Side-chain swaps in a minibinder for a U2A'/phosphoprotein 32 family protein

The target is a metazoan U2A'/phosphoprotein 32 family A C-terminal domain-containing protein.

Target sequence: MARITEELIRRRSEHNNLEITTLEEISLHQQDIEKIEHLDKWCRNLKILYLQSNLIPKIENVGRLKYLEYLNLALNNITKVENLSGCESLQKLDFTVNFIGDLLSVESLKVNEHLKEM

Starting binder, 67 residues: MSEEVREKLRAYVAIQALGLIELQAMRREAKESGSEEAWRASEDFEEALLEFVRELGEEILRLEAAS

Here is the predicted structure of the unmutated complex.
Amino acid sequence: MARITEELIRRRSEHNNLEITTLEEISLHQQDIEKIEHLDKWCRNLKILYLQSNLIPKIENVGRLKYLEYLNLALNNITKVENLSGCESLQKLDFTVNFIGDLLSVESLKVNEHLKEM
Amino acid sequence: MSEEVREKLRAYVAIQALGLIELQAMRREAKESGSEEAWRASEDFEEALLEFVRELGEEILRLEAAS
């Protein structure tokens, strides 16, 4: 099971000798990640988070990312758009190609498109 | 919501699910075989899937906005 670790974050960023709390952008694209975790504690200053092409089934543990402006969750296993109310700065959310199917609504599509208008 | 929009939403859901399942299967097979050609095919499929799904979503939004 691939999990988010401090080592992974340092390997995927340019923060080898810096505190990862200062990190504003990270790409965790295609790391076989199965759970969003730790970033809301370890990287609370993130503005841009790439998580596309993983195996994430649920949006969670992002509500303390107050400065997050862009979140890419395309190509994951997510079943519901939820738990984003704490992301007060969020401008763009991409959840294209997931398992959102419990009566996918135009509202879900509008969230993906309307946030782009910020 | 019109029946046309509802039908397209059902297709939108189905295409995403089936496309994602196929992509994950292609990548599993490429990893097991070590074939770089199979891996590149999965990347081409991913790009086409994303493009198609995005275009379909935009079409659904245009149809709903016109009502």

All structures and binding outcomes described here are computed, and none is measured.

Round 1. The swap L50S replaces a leucine in the binder's second helix that rests against target L75 and T96. Relative to the baseline, here the starting design, it reduces predicted binding. The serine only grazes target L75, T96 and V97, and the binder repositions, making some new contacts while its I21 leaves target F99. A small polar side chain probably cannot cover this largely nonpolar patch as leucine does. L50 stays.

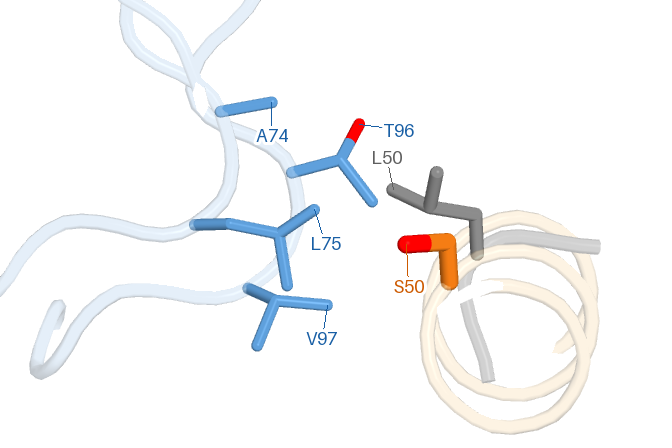
L50S near target A74, L75, T96 and V97, with the old side chain in gray, the new one in orange and target residues in blue. Throughout, dashed lines are the polar contacts of just the one model drawn; the text goes by what most predictions agree on, which may be fewer bonds.

Round 2. L49N changes the neighboring binder leucine, which lies against target V97. The predicted verdict is strongly destabilizing for binding. The asparagine scarcely reaches V97, and the binder settles differently. Although the two side chains are similar in size, an amide needs hydrogen-bond partners that a valine side chain cannot supply, which may explain the cost. L49 is retained.

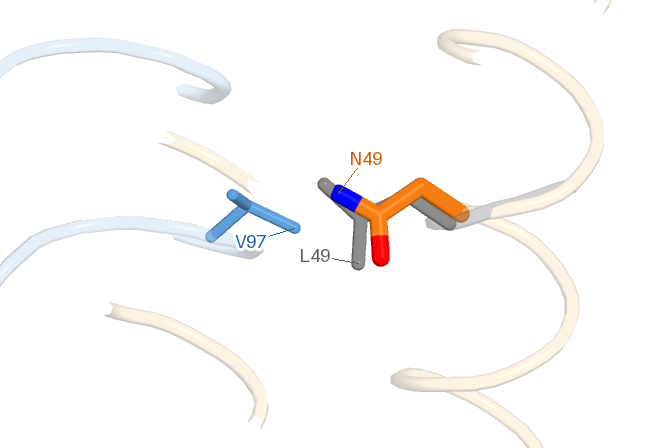
L49N beside target V97.

Round 3. A17F enlarges an alanine in the binder's first helix that touches target F99. The modeled complex suggests that binding stays about where it is in the baseline. The ring meets both F99 and I100 of the target, but binder V13 loses its contact with target G101. The gain and loss may offset each other, and the swap is not carried forward.

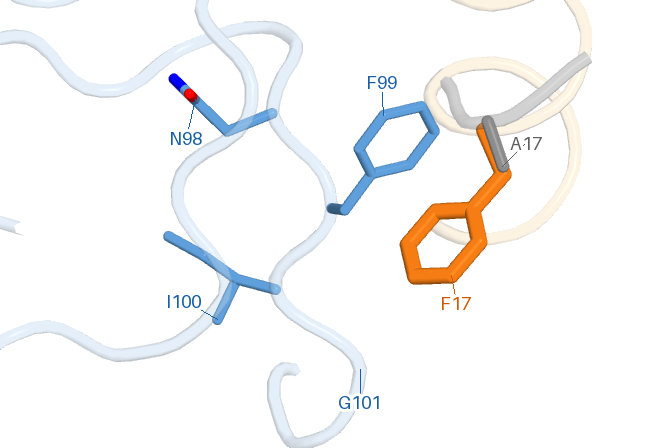
A17F with target N98, F99, I100 and G101.

Round 4. E22L, E46K and E58R are made together. Binder E22 has no lasting target contact, E46 leans on target L75, and E58 sits near the like charge of target E113. The computed outcome is a greatly destabilized complex. The binder moves, with K46 still against L75 and neither L22 nor R58 steadily engaged. Removing an apparent repulsion is evidently not enough here. The large shift toward positive charge may matter, but no single swap can be blamed, and all are dropped.

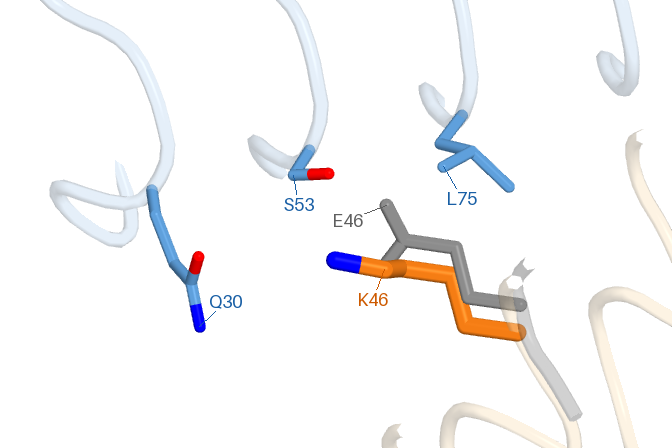
E46K with target Q30, S53 and L75.

Round 5. A17V returns to the binder alanine beside target F99. Carrying this swap, the binder is predicted to bind worse than the baseline. Valine still touches F99, so the contacts do not explain the loss. Bulk alone is an unlikely cause, since the larger phenylalanine is tolerated; branching close to the backbone may fit this spot poorly. The alanine stays.

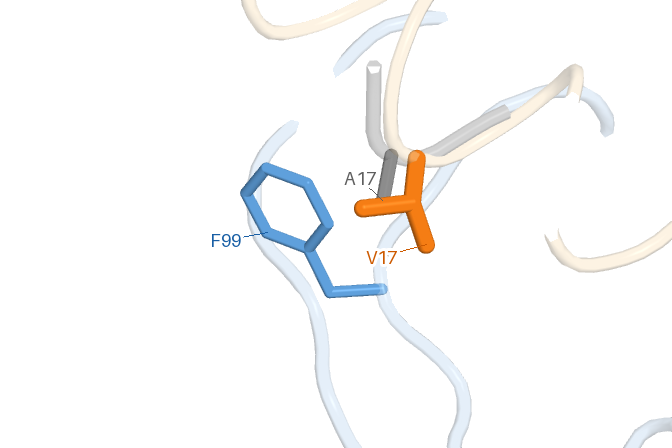
A17V beside target F99.

Round 6. R27K exchanges one positive side chain for another in the first helix, where the arginine just brushes target Q30. With this swap, the target is expected to be held more tightly. The lysine hydrogen-bonds to Q30, perhaps because its shorter side chain places a donor at a better distance. Binder L9 also meets target S105, and binder E46 bonds to target S53, although that bond also appears in variants that bring no gain. R27K enters the baseline.

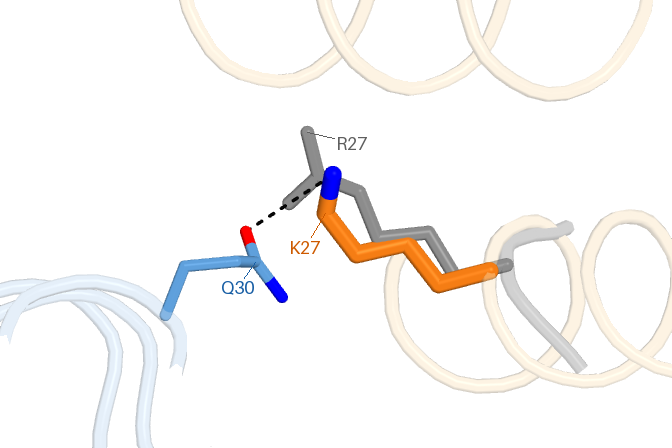
R27K beside target Q30.

Round 7. L20K, R54Q and I60E alter both helices. Binder L20 nestles among target L75, V97, N98 and F99, R54 forms a salt bridge with target D94, and I60 touches target L109. Together the swaps sharply reduce predicted binding. The variant cannot be placed reliably on the target, so its contacts are unknown. Putting charges at two hydrophobic contact sites is a plausible cause, since burying a charge means stripping away its water, but the effects cannot be separated. The baseline stands.

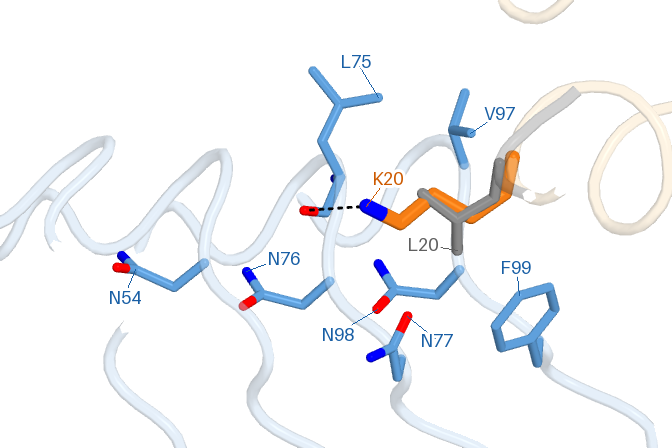
L20K with target N54, L75, N76, N77, V97, N98 and F99.

Round 8. Q16Y replaces a first-helix glutamine that lies against target V97 and hydrogen-bonds to its backbone. The computed verdict is severely destabilizing for binding. No trustworthy bound arrangement emerges. A slender, flexible amide is well suited to reaching a backbone group, whereas a rigid tyrosine ring probably loses that bond and crowds the site. Q16 is kept.

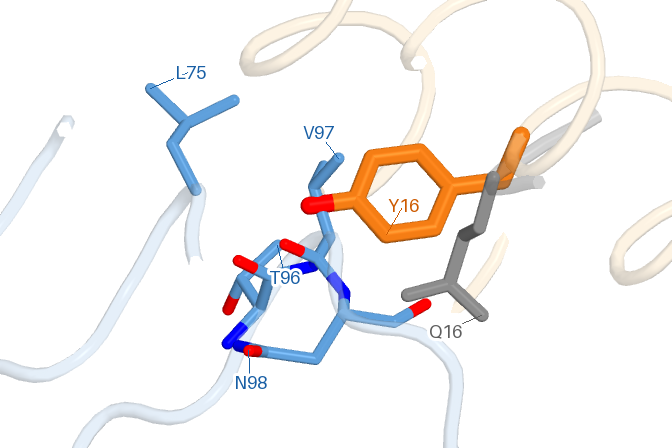
Q16Y, with the variant laid onto the earlier design's pose, near target L75, T96, V97 and N98.

Round 9. L23F, L50D and R54M come as a set. Binder L23 lightly touches target L75, L50 covers target L75 and T96, and R54 pairs with target D94. Modeling suggests that the set loosens binding greatly relative to the baseline, and it leaves the binder's position uncertain. L50D is a reasonable suspect, because serine already fares worse there and aspartate brings a charge to the same nonpolar patch. The other swaps may contribute, and none is adopted.

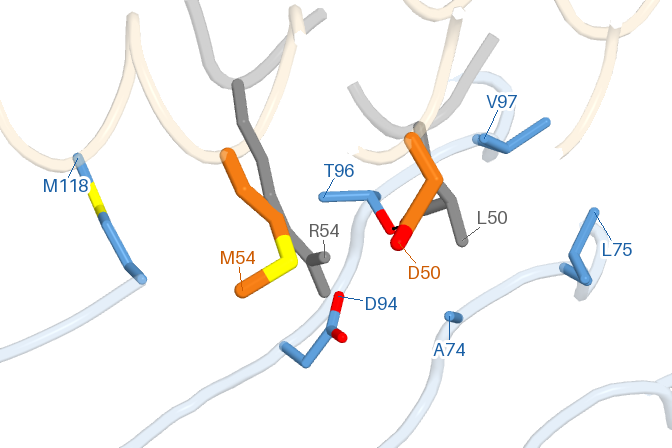
L50D and R54M with target A74, L75, D94, T96, V97 and M118.

Round 10. Q24R lengthens a first-helix side chain that hydrogen-bonds to target N77. The predicted outcome is a more stable complex. Arginine keeps a bond to N77 and adds one to the backbone of target N54, so its reach and multiple donors probably suit this polar site. The binder also adjusts its seat: its Y12 moves from target L109 to L103, its Q16 engages target N98 as its L20 leaves that residue, and its L9 parts from target S105. Q24R joins R27K in the baseline.

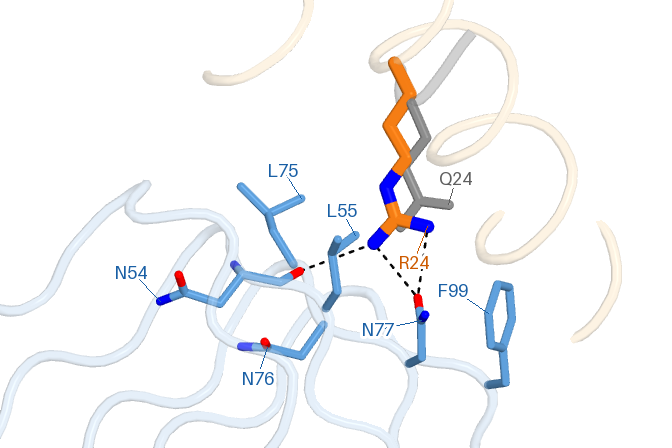
Q24R with target N54, L55, L75, N76, N77 and F99.

Round 11. E64F changes a glutamate near the end of the second helix that rests against target L104. With phenylalanine here, the binder is predicted to bind far worse than the baseline. The ring finds no stable contact, and binder Y12, V13 and Q16 lose their packing against target L103, G101 and N98, respectively. A hydrophobic neighbor thus does not guarantee a place for an aromatic ring, though why the disturbance reaches the other helix is unclear. E64 remains.

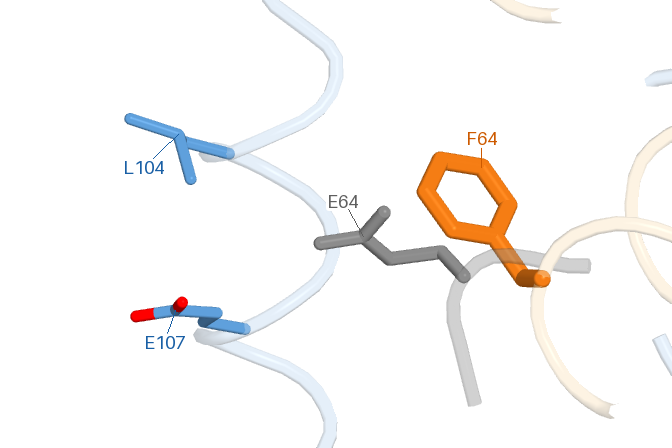
E64F with target L104 and E107.

Round 12. W39S removes a large ring from the second helix, where it makes only glancing contact with target Q30 in the baseline. The target is expected to be held about equally tightly. Serine has no persistent target contact, which suggests that the tryptophan contributes little to the interface despite its size. With no clear gain, W39 stays.

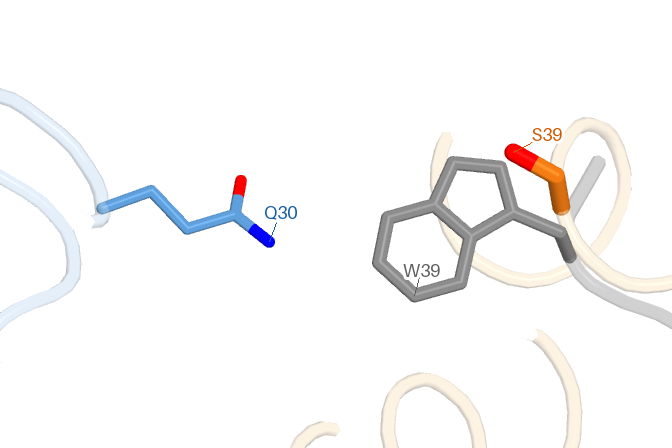
W39S near target Q30.

Round 13. V13A, L23V and E64R are combined. In the baseline these binder positions touch target G101, L75 and L104, respectively. The combination lowers predicted binding by a wide margin. The shortened A13 and V23 no longer hold their contacts, while R64 still lies against L104. Lost nonpolar packing is a likely contributor, but the charge reversal cannot be cleared of blame. All three are discarded.

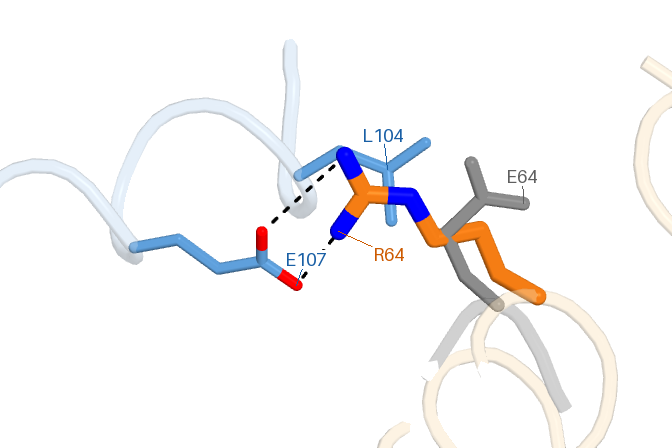
E64R with target L104 and E107.

Round 14. R54F replaces the binder arginine that forms the salt bridge to target D94. The computed verdict is roughly neutral for binding. The bridge disappears, and the ring settles against target E117. Either the new packing compensates or the bridge is worth little, as is common for charge pairs exposed to water. This also makes its loss an unlikely sole explanation for rounds 7 and 9. The baseline keeps R54.

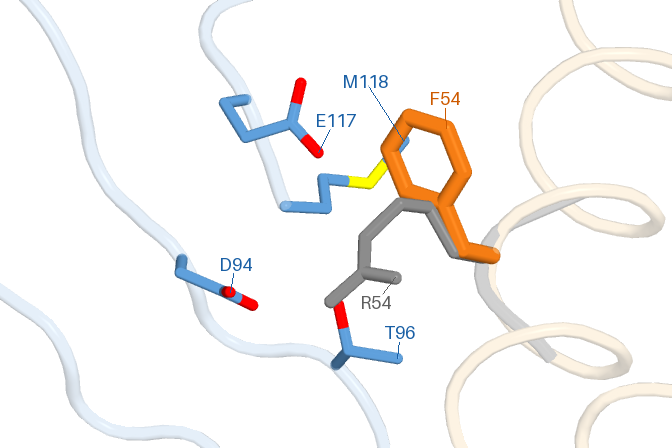
R54F with target D94, T96, E117 and M118.

Round 15. R24Y replaces the binder arginine that bonds to target N77 and the backbone of target N54. The model suggests much looser binding than in the baseline and offers no dependable placement of the binder. Glutamine and arginine both present donors on flexible chains, whereas tyrosine's hydroxyl sits on a stiff ring and probably cannot reach the same partners. R24 is retained.

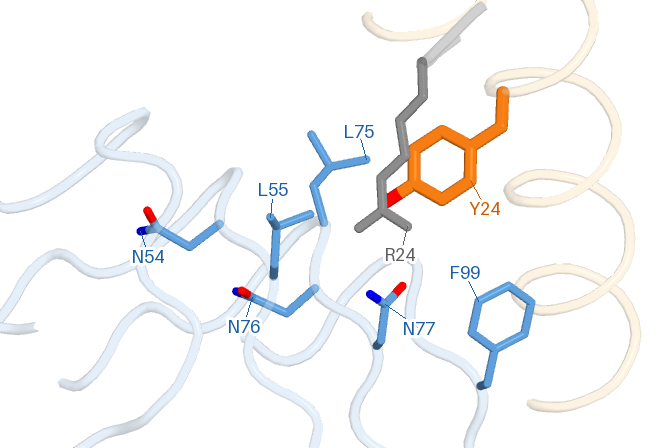
R24Y with target N54, L55, L75, N76, N77 and F99.

Round 16. A17P, G57A and L61W are introduced together. Binder A17 touches target F99, G57 barely reaches target L103, and L61 lies against that same leucine. The set is predicted to stabilize the complex. P17 keeps the F99 contact, and the methyl of A57 meets L103. W61 spreads across target F95, L103, V106, E107 and M118 and hydrogen-bonds to the L103 backbone, while binder Q16 and L50 lose some contact with target V97. Tryptophan's broad ring and NH donor offer an attractive explanation, and alanine generally steadies a helix better than glycine. Proline usually strains a helix, so it may simply be tolerated. No swap is tested alone, and all three are carried forward.

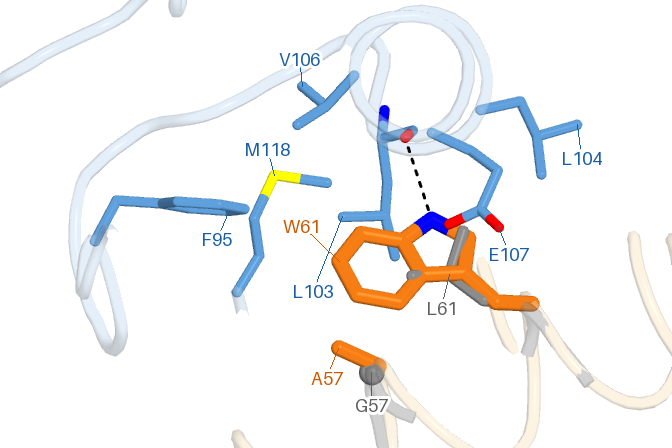
L61W and G57A with target F95, L103, L104, V106, E107 and M118.

The best design overall is that of round 16, carrying A17P, Q24R, R27K, G57A and L61W. Its modeled interface is confident, and its predicted binding is far better than that of the starting design.

Final binder: MSEEVREKLRAYVAIQPLGLIELRAMKREAKESGSEEAWRASEDFEEALLEFVRELAEEIWRLEAAS

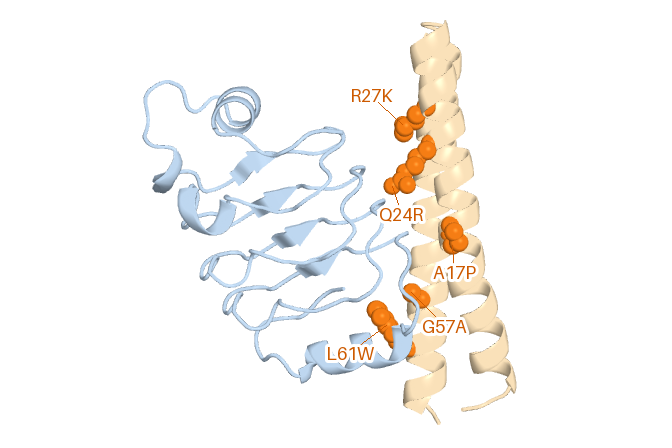
The whole final complex, with the target in pale blue, the binder in pale orange and side chains that differ from the start as orange spheres.

The predictions favor a binder that covers target L75, T96, V97 and F99 with nonpolar side chains. Leucines at binder positions 49 and 50 have the most direct support, with L20, L23 and V53 completing the modeled patch. Around target L103, the favored design pairs a small A57 with a broad W61, flanked by Y12 and I60, although the support for A57 and W61 comes from a joint change.

Among polar contacts, the predictions favor flexible hydrogen-bond donors: glutamine at binder position 16 for the target backbone around N98, and arginine at 24 for target N54 and N77. Lysine is preferred to arginine at 27, though its bond to target Q30 is not among the final modeled contacts. Binder positions 39 and 54 appear more forgiving, and position 17 depends on shape in a way the contacts do not resolve.

The predictions argue against polar replacements at binder positions 49 and 50, tyrosine at 16 or 24, valine at 17 and phenylalanine at 64. Placing charges at hydrophobic contacts or shortening V13 and L23 also looks unfavorable, though that evidence comes only from combined swaps.